# Shaping a minibinder against a DUF4304 protein

The target is a DUF4304 domain-containing protein from an unclassified Mesorhizobium.

Target sequence: MAENEHGRIIASQAKIVLKPAGFRRKGQSRIWIADRGFWLSVVEFQPSSWSKGTYLNVAVHWLWGSLPETITFDRFERIGQFVPFESPAQFLPAVDQMAKKVVEIDQVHRSMFPSVQATAKILVNEIAAGRLRRVGGLPRRGGGRFGW

Starting binder sequence: MRDSLRELRIRRAAEMVIALISAFVEDADSVSDVTLSKDPETGDDRLTFVVRHKGRRFEIQIIRDAETGAYDVRAREID

Computed backbone of the complex, before any changes:
Amino acid sequence: MAENEHGRIIASQAKIVLKPAGFRRKGQSRIWIADRGFWLSVVEFQPSSWSKGTYLNVAVHWLWGSLPETITFDRFERIGQFVPFESPAQFLPAVDQMAKKVVEIDQVHRSMFPSVQATAKILVNEIAAGRLRRVGGLPRRGGGRFGW
Amino acid sequence: MRDSLRELRIRRAAEMVIALISAFVEDADSVSDVTLSKDPETGDDRLTFVVRHKGRRFEIQIIRDAETGAYDVRAREID
């Protein structure tokens, strides 16, 4: 069962680190978003149904392919392993470190996608190389992929 | 002037769709099988075309959501 304490630690540490980098919390969720022009930088502190703690998921959301109210994880990556909540003293610095990693990954994405034109060329090359089958859409959890 | 998120998405989609088409076409050996259709159940518009690139063929689909005006771009290699 998730408790308010570890969720509040996530929210407070994410705010300290992510807000200066341009991220804003989506409502009261565990998702933070930064507007990067033609894409959104997305981070999710994903809970586990089995234990207290969090996964760290980062993603890019393209602003051309989704319904207006939907944020899809168009380029998704889970960072590291599940970080259990064992104590505030253990969890605080772990979340701080996770948030700092998000900022690093966001910087990598910002250099990858500096313009619409450069991004289009990257996506075409990834399709040609077989590394990408669609632009947009998040694969379902569990690793399954639909053919197209 | 401020734009709603919906208007921003539509503007960004048009920019990206043009950029993707340009990127596919610039390096393509040929472009063929251009079709424009409308899904009778959803009203979505669909532009489909095939590009040949270095001996490989890719089907490109550009779908415009009838309700939101947002675009989706899909690509896959075909035989």

All structures and binding effects described here are computed predictions, not laboratory measurements.

## The binder's helix and sheet

The first mutant changes the binder's Ala13 to Gly, Gln61 to Leu and Val73 to Leu. The old residues lie against the target's Trp64, lie against its Trp148 and share a backbone hydrogen bond with its Val135, respectively. Relative to the starting design, the predicted interaction is stronger, and this mutant becomes the current lead. Gly13 makes a backbone hydrogen bond with the target's Leu63, Leu73 rests against its Val135, and Leu61 has no stable partner. Removing a methyl group may let helix 1 approach more closely, and the longer Leu73 may improve hydrophobic contact, but the effects cannot be separated.

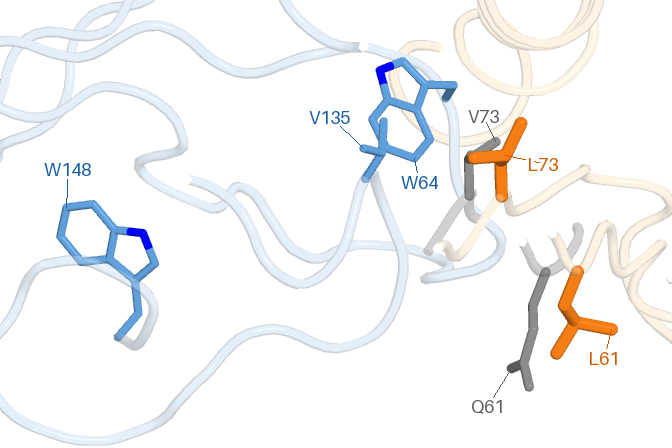
Val73 to Leu and Gln61 to Leu, with old side chains in gray, new ones in orange, and the target's Trp64, Val135 and Trp148 in blue. Only one of the repeated predictions is pictured each time, with dashes for its possible hydrogen bonds; the description keeps to bonds found in a majority of the models.

On binder strand 5, Tyr71 goes to Val and Ala75 to Ser. Tyr71 pairs through its backbone with the target's Gly65, and Ala75 touches the target's Ile127. The binder shows a predicted gain in affinity over the current lead, and both mutations are kept. Val71 retains the backbone bond, while Ser75 only grazes the target's Ile127, Arg133, Val135 and Trp148. These contacts explain little, though valine's preference for strands may help.

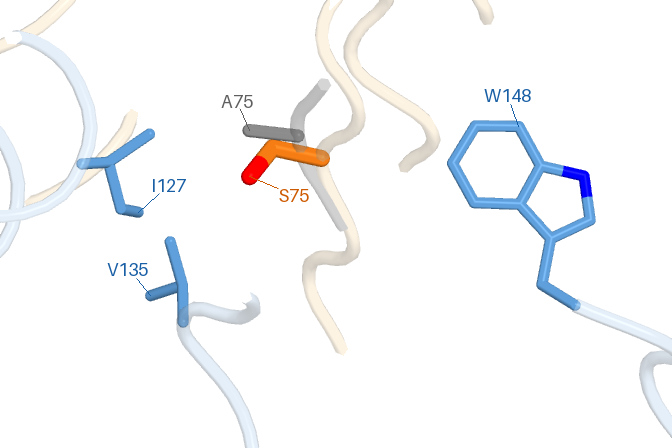
Ala75 to Ser beside the target's Ile127, Val135 and Trp148.

Thr68 to Ser alters a binder loop residue with no lasting hold on the target. The complex shows essentially unchanged predicted binding, so the lead stays. Serine finds no partner either, and the missing methyl group seems unimportant.

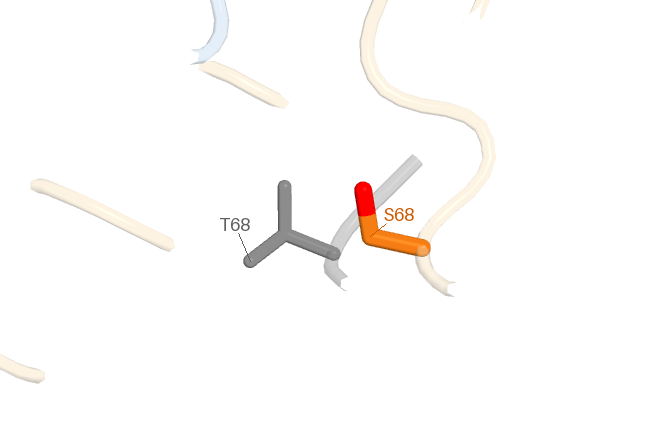
Thr68 to Ser, with no target residue near enough to draw.

The next mutant takes the binder's Leu5 to Phe, Glu26 to Gly, Asp44 to Ile and Arg74 to Asn. Leu5 touches the target's Glu69, Thr70 and Ile71, Glu26 forms a salt bridge with its Lys121, and Asp44 is unengaged. Arg74 lies against the target's Trp148, near the like charge of its Arg134. The modelled interaction is much weaker, and the mutant is dropped. Asn74 still meets Trp148, but the other new residues hold nothing, and the binder's Arg9 and Arg12 lose polar contacts. Helix 1 has probably loosened, perhaps helped by glycine's flexibility.

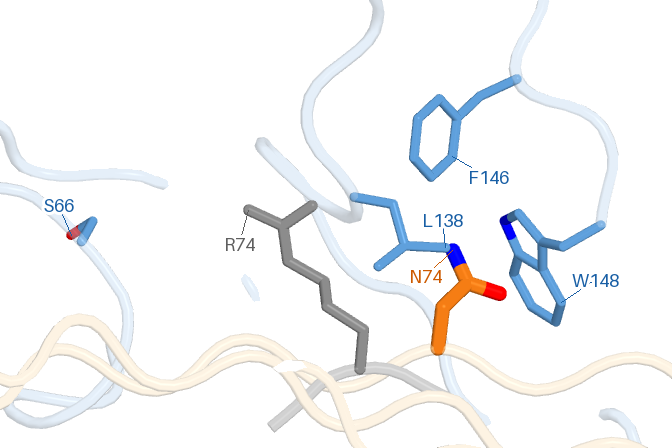
Arg74 to Asn with the target's Ser66, Leu138, Phe146 and Trp148.

Glu59 to Gln and Val71 to Glu alter binder residues that touch the target's Trp148 and pair with its Gly65 backbone, respectively. The binder is expected to lose affinity relative to the current lead, which stands. Both contacts survive and others appear, so the contacts do not explain the loss. Glutamate may support the strand less well than valine.

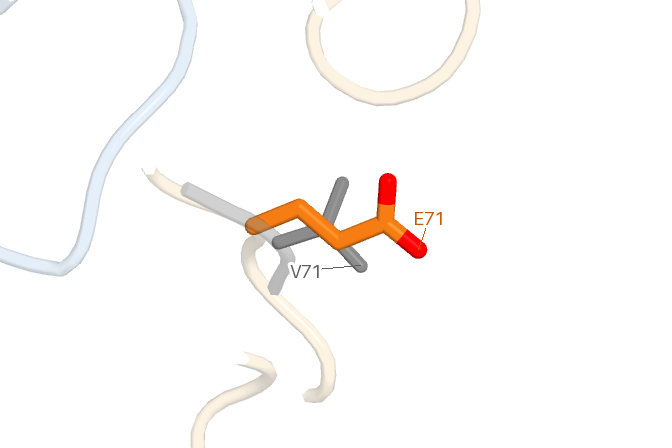
Val71 to Glu, with no target residue within drawing range.

## Helix 1 and neighboring positions

The binder's Glu15 now goes to Ile, Ala23 to Asp and Glu59 to Lys. On the target, Glu15 touches Val116, Ala23 sits against Ala120, Lys121 and Val124, and Glu59 meets Trp148. Predicted binding is severely impaired, and the mutant is set aside. No reliable docking arrangement emerges, leaving no new contacts to inspect. Aspartate is a poor helix former and would press a charge against a largely nonpolar patch, but either other mutation could also be responsible.

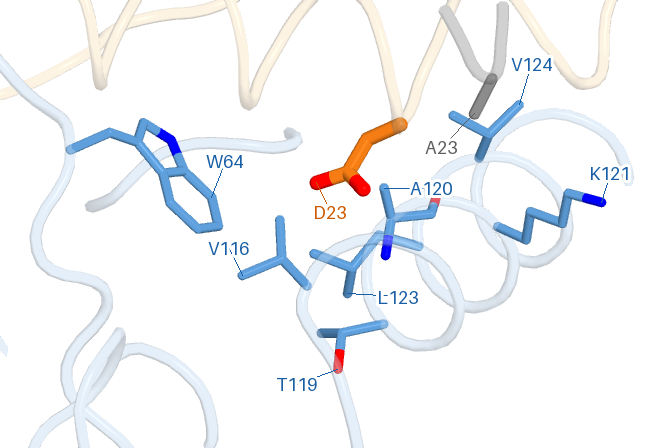
Ala23 to Asp, overlaid on the earlier design's pose, near the target's Ala120, Lys121 and Val124.

Ala23 to Gln, on its own, changes the same binder residue facing the target's Ala120, Lys121 and Val124. Relative to the current lead, it makes the predicted interaction stronger and is carried forward. Gln23 keeps those neighbors, although the binder's Leu20 loses touch with the target's Val135. Glutamine is uncharged and comfortable in a helix, and it probably covers more of the patch than alanine while its polar tip can reach water.

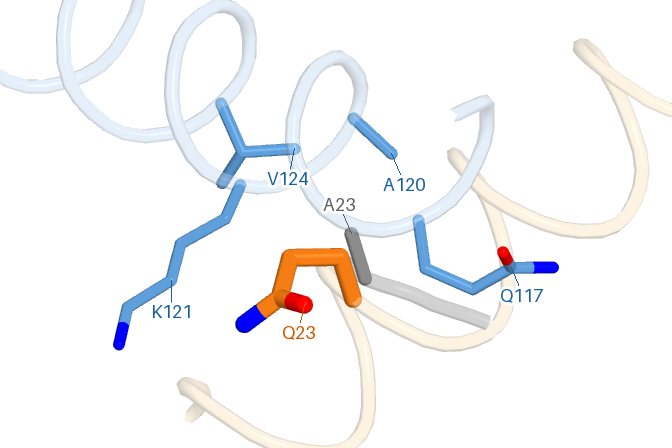
Ala23 to Gln among the target's Gln117, Ala120, Lys121 and Val124.

Another mutant takes the binder's Leu5 to Phe, Arg9 to Pro, Arg46 to Asn and Arg74 to Tyr. Leu5 touches the target's Glu69, while Arg9 lies along its Leu63 and Leu67 and hydrogen-bonds to the backbone of its Leu67 and Pro68. Arg46 has no regular partner, and Arg74 contacts the target's Trp148 and Leu138 backbone. A large loss in affinity is predicted, so the lead is retained. The binder cannot be placed with confidence. Proline lacks the amide hydrogen a helix needs, making it a natural suspect, though positions 5 and 74 also changed in an earlier poor mutant.

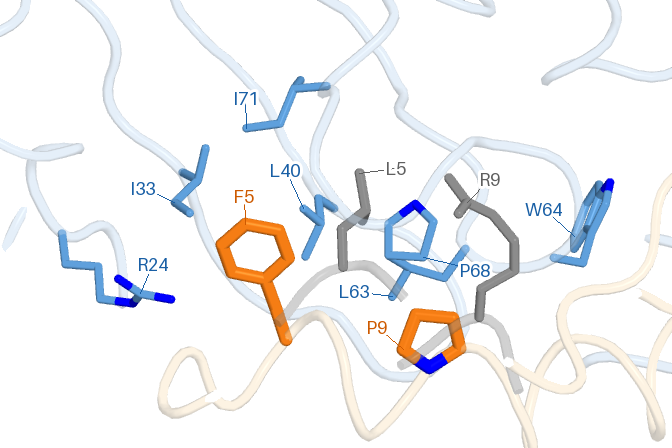
Arg9 to Pro and Leu5 to Phe near the target's Ile33, Leu63, Trp64 and Pro68.

Within helix 1, Arg12 goes to Tyr, Glu15 to Leu and Asp27 to Pro. Arg12 forms a salt bridge with the target's Asp35, hydrogen-bonds to its Gly37 backbone and touches its Leu63. Glu15 meets the target's Val116, and Asp27 brushes its Val124 and Asn125. The complex shows greatly impaired predicted binding, and nothing is kept. Again the placement is uncertain. Proline could distort the helix, tyrosine could fit poorly, or the loss of Glu15 could matter.

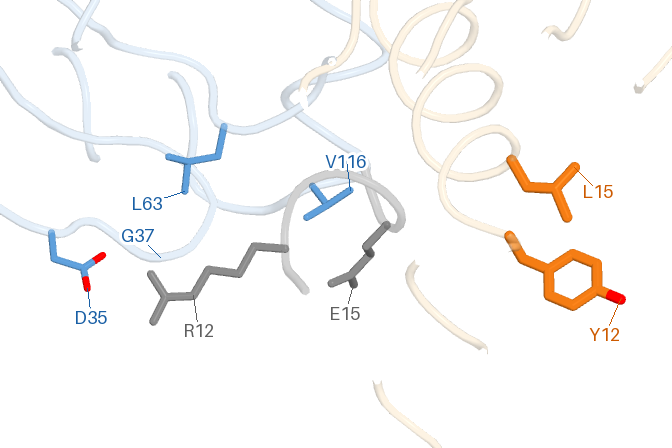
Arg12 to Tyr and Glu15 to Leu, overlaid on the earlier pose, with the target's Asp35, Gly37, Leu63 and Val116.

Lys54 to Arg changes a binder loop residue that makes no consistent target contact. The modelled interaction is neither stronger nor weaker, and the lead keeps its lysine. Arginine just reaches the target's Asn125, apparently too lightly to matter.

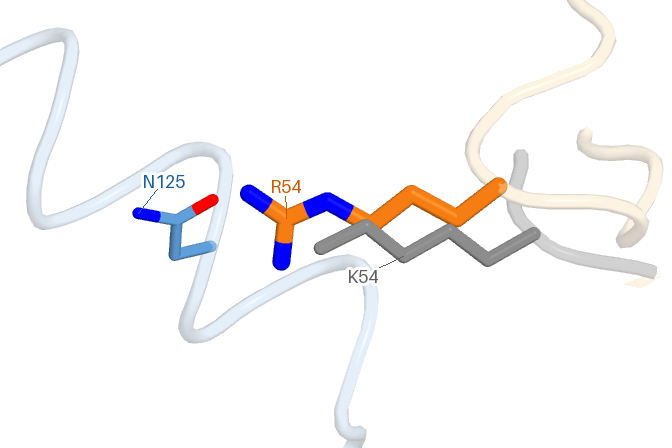
Lys54 to Arg near the target's Asn125.

Next the binder's Glu15 goes to Tyr, His53 to Ala and Arg74 to Asp. They start out touching the target's Val116, its Ala128, and its Trp148 and Leu138 backbone, respectively. The binder is expected to lose much of its affinity, and the mutant is discarded. With no dependable model of the complex, the cause is open. Aspartate can offer neither arginine's long surface against a tryptophan nor its hydrogen-bond donors, and alanine may fall short of Ala128.

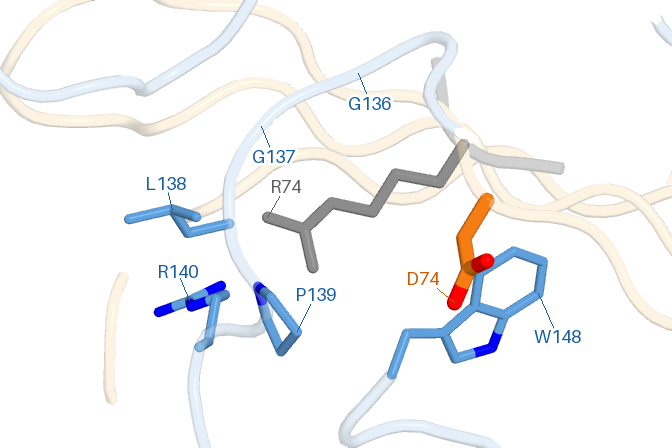
Arg74 to Asp, overlaid on the earlier pose, beside the target's Gly136 to Arg140 segment and Trp148.

## Strand 5 and the helix beside it

The following mutant takes the binder's Arg12 to Leu, Asp65 to Val and Asp72 to Glu. Arg12 engages the target's Asp35, Gly37 and Leu63, Asp65 has no firm partner, and Asp72 touches the target's Gly65 and hydrogen-bonds to its Gly137 backbone. Predicted binding is greatly improved, giving a new lead. Leu12 settles against the target's Phe38, Glu72 lies along its Gly136 and Gly137, and Val65 remains free. The binder's Val71 gains a backbone bond with the target's Trp64, and its Ala70 reaches the target's Gly65 and Ser66. A hydrophobic contact and a better-seated strand may together outweigh the lost salt bridge.

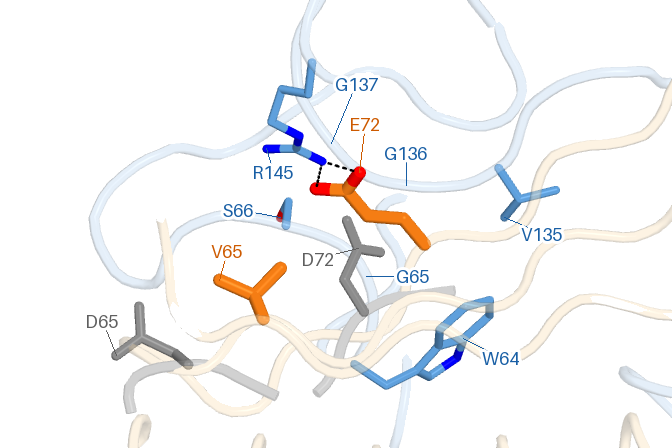
Asp72 to Glu and Asp65 to Val between the target's Trp64 to Ser66 and Val135 to Gly137 segments.

Glu72 to Asp and Leu73 to Val shorten adjacent binder side chains. Glu72 lies along the target's Gly136 and Gly137, while Leu73 touches its Ile127 and Val135 and shares a backbone bond with the latter. Relative to the current lead, the predicted interaction is much weaker, so both are rejected. Asp72 moves to the target's Leu138. Val73 keeps hold of Val135 but misses Ile127, as does the binder's Ser75 now. Reach appears to matter at one or both positions.

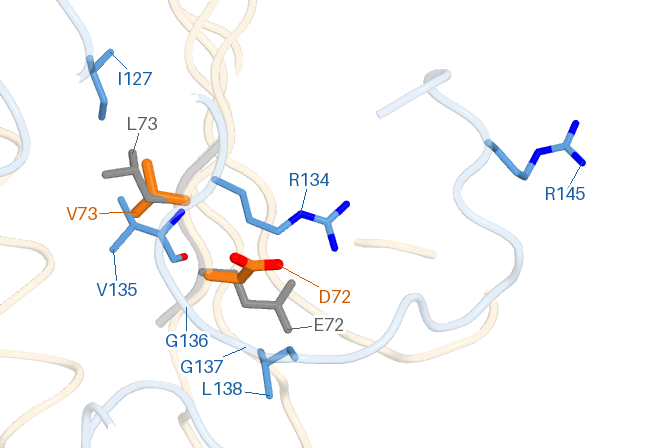
Glu72 to Asp and Leu73 to Val with the target's Ile127, Val135, Gly136, Gly137 and Leu138.

Glu15 to Gln and Asp27 to Gln remove negative charges from helix 1. Glu15 touches the target's Val116 and hydrogen-bonds to its Gln117, while Asp27 skims its Val124 and Asn125. A large loss in affinity is predicted, and the lead stands. The binder docks differently, with Gln15 against the target's Trp64 and Gln27 faintly contacting its Gly144. Every mutant lacking Glu15 has fared badly, suggesting that it helps position the helix, though it never changes alone.

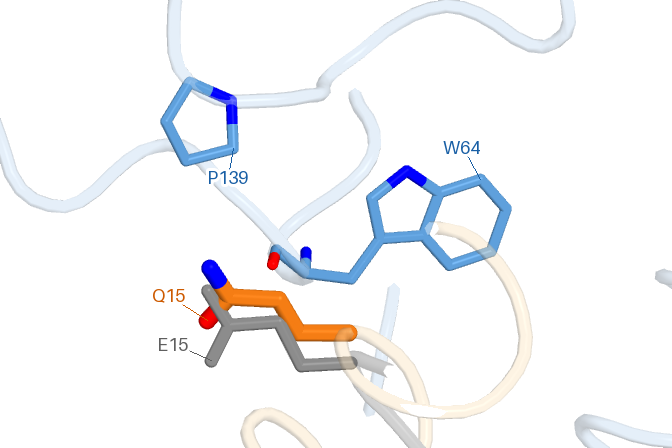
Glu15 to Gln, with the old binder overlaid on the new pose, near the target's Trp64 and Pro139.

The binder's Asp27 then goes to Ser, Glu72 to Leu, Leu73 to Phe and Arg76 to Ile. On the target, Asp27 skims Val124 and Asn125, Glu72 meets Gly136 and Gly137, Leu73 holds Ile127 and Val135, and Arg76 lies against Trp148. The complex shows sharply impaired predicted binding, and the mutant is dropped. Leu72 now touches the target's Gly65, Gly136, Leu138 and Phe146, and Phe73 extends to its Leu123 and Leu132. Ser27 stays marginal, Ile76 loses Trp148, and the binder's Ser75 loses a hydrogen bond to the target's Leu132 backbone. The added bulk may displace the strand, so touching more residues need not mean a better fit.

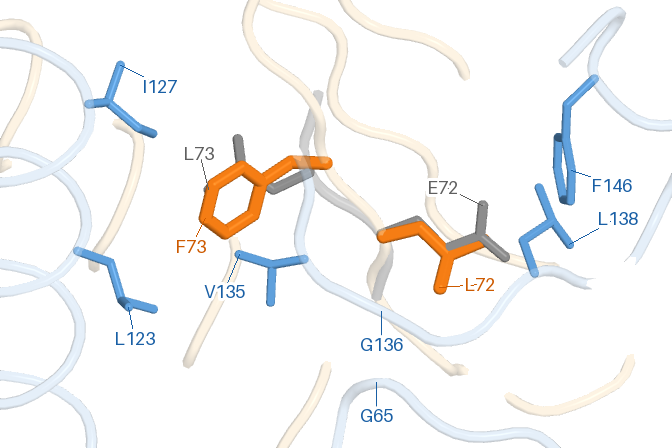
Glu72 to Leu and Leu73 to Phe among the target's Leu123, Ile127, Val135, Leu138 and Phe146.

## The target's Ser66 loop and the interface rim

This mutant changes the binder's Asp27 to Ala, His53 to Met, Thr68 to Ser and Ala70 to Gly. In order, the old residues brush the target's Val124 and Asn125, touch its Ala128, touch its Pro68, and rest on its Gly65 and Ser66. The modelled interaction is stronger, and the mutant becomes the current lead. Met53 keeps Ala128, Ser68 adds a hydrogen bond to the target's Ser66 backbone, and Ala27 and Gly70 make only light contact. The binder's Leu12, Met16 and Ala19 gain the target's Leu63, Ala120 and Val116, respectively, suggesting a snugger helix. Ser68 was neutral alone in an earlier lead, so the new bond may not be the cause.

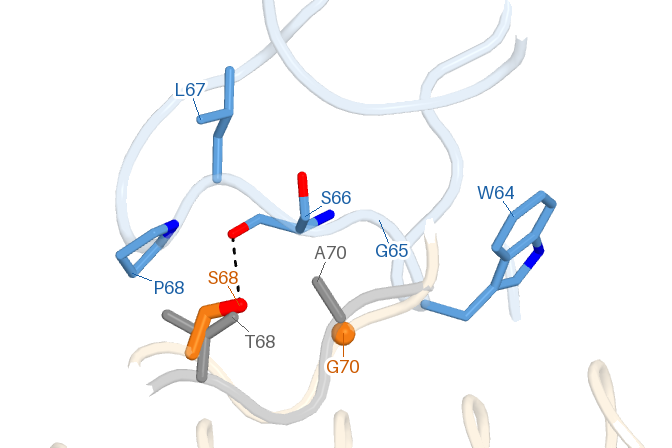
Ala70 to Gly and Thr68 to Ser along the target's Trp64 to Pro68 loop.

Next the binder's Arg2 goes to Ser, Leu61 to Gln, Ser68 to Thr and Val71 to Thr. Arg2 is free, Leu61 touches the target's Phe146 and Trp148, Ser68 engages its Ser66 and Pro68, and Val71 lies against and backbone-bonds to its Trp64. Predicted affinity is on a par with the current lead, which is kept. Both threonines preserve the old contacts, while Ser2 and Gln61 have no stable ones. Threonine's branched, valine-like shape probably suits position 71, and Leu61's aromatic contacts look dispensable in this combination.

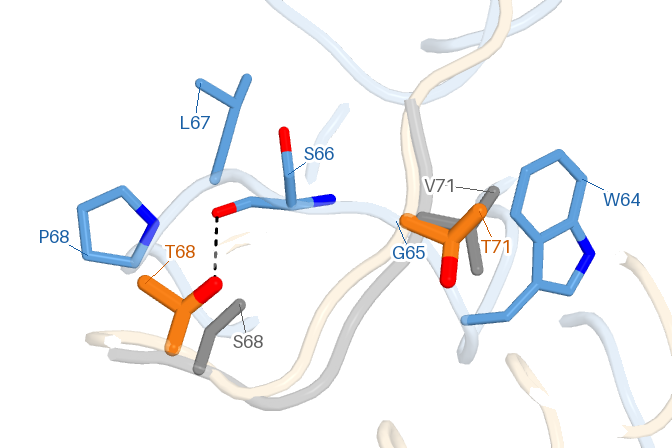
Val71 to Thr and Ser68 to Thr beside the target's Trp64 to Pro68 loop.

Asp39 to Val alters a residue on binder strand 2 with no persistent target contact. Predicted binding is about unchanged, and the mutation is not kept. Valine also stays unengaged, which likely explains the tolerance.

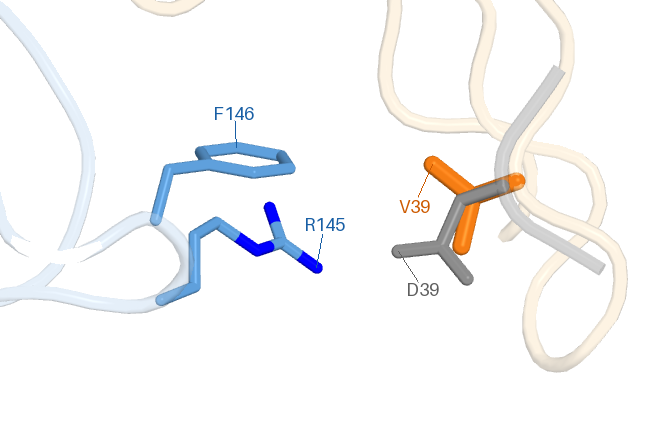
Asp39 to Val with the target's Arg145 and Phe146.

Val65 to Glu and Val71 to Gln replace binder valines that touch the target's Ser66 and hold its Trp64, respectively. Relative to the current lead, the predicted interaction is weaker, and both valines stay. Both new residues hydrogen-bond to Ser66, and Gln71 keeps the backbone bond to Trp64 but no longer rests against that residue. As with Glu71 earlier, losing a branched, strand-favoring side chain may cost more than new contacts return.

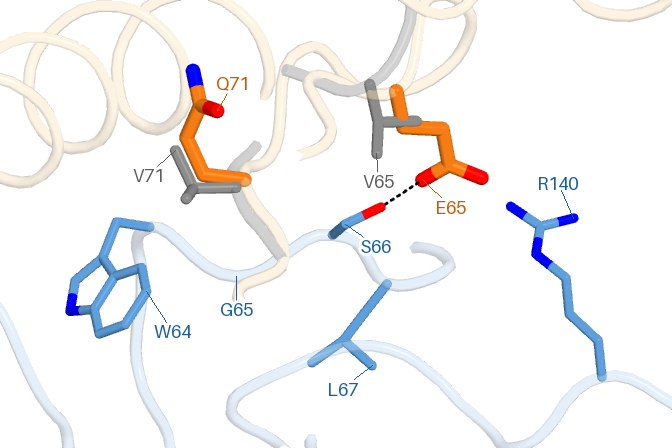
Val71 to Gln and Val65 to Glu near the target's Trp64, Gly65, Ser66 and Arg140.

## What the target wants

The best design overall is the lead that gained Ala27, Met53, Ser68 and Gly70. It is predicted to bind far better than the starting design, with a confidently modelled interface.

Final binder sequence: MRDSLRELRIRLGAEMVIALISQFVEAADSVSDVTLSKDPETGDDRLTFVVRMKGRRFEILIIRVAESGGVELRSREID

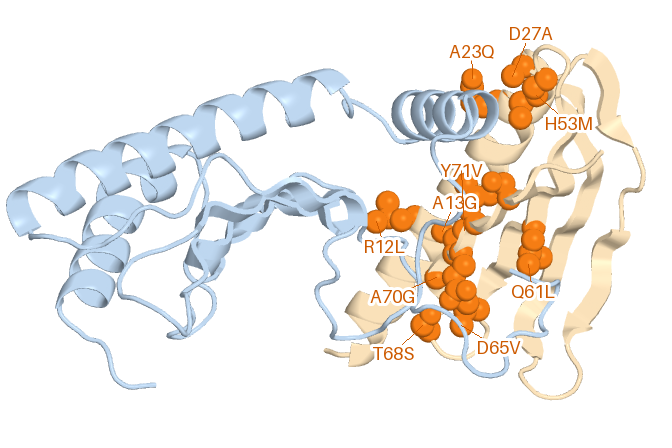
The final complex, with the target in pale blue, the binder in pale orange and side chains that differ from the start as orange spheres.

The predictions favor a largely nonpolar face on binder helix 1. Leu12 sits against the target's Phe38, Leu63 and Trp64, and Met16, Ala19, Leu20 and Phe24 follow the target helix from Val116 to Ile127. The binder's Met53 and Phe58 extend that cover to the target's Ala128. Binder position 23 favors a long, neutral glutamine over alanine, the only gain traced to a single mutation, and position 15 appears to need glutamate.

Binder strand 5 supplies backbone bonds to the target's Trp64, Arg133 and Val135. The predictions favor a small branched residue at 71, glutamate at 72, a medium-sized leucine at 73, arginine at 74 and a small residue at 75. In the final model, Glu72 also forms a salt bridge with the target's Arg140, and the binder's Arg74 and Arg76 lie against its Trp148. Binder positions 39, 54 and 68 tolerate the substitutions tried.

The predictions disfavor proline in helix 1, aspartate at 23, glutamate or glutamine at 71, shrinking or enlarging the side chains at 72 and 73, and replacing Glu15 or Arg74. Each of these warnings comes from combined mutations, so it is firmer about the combination than about any one residue.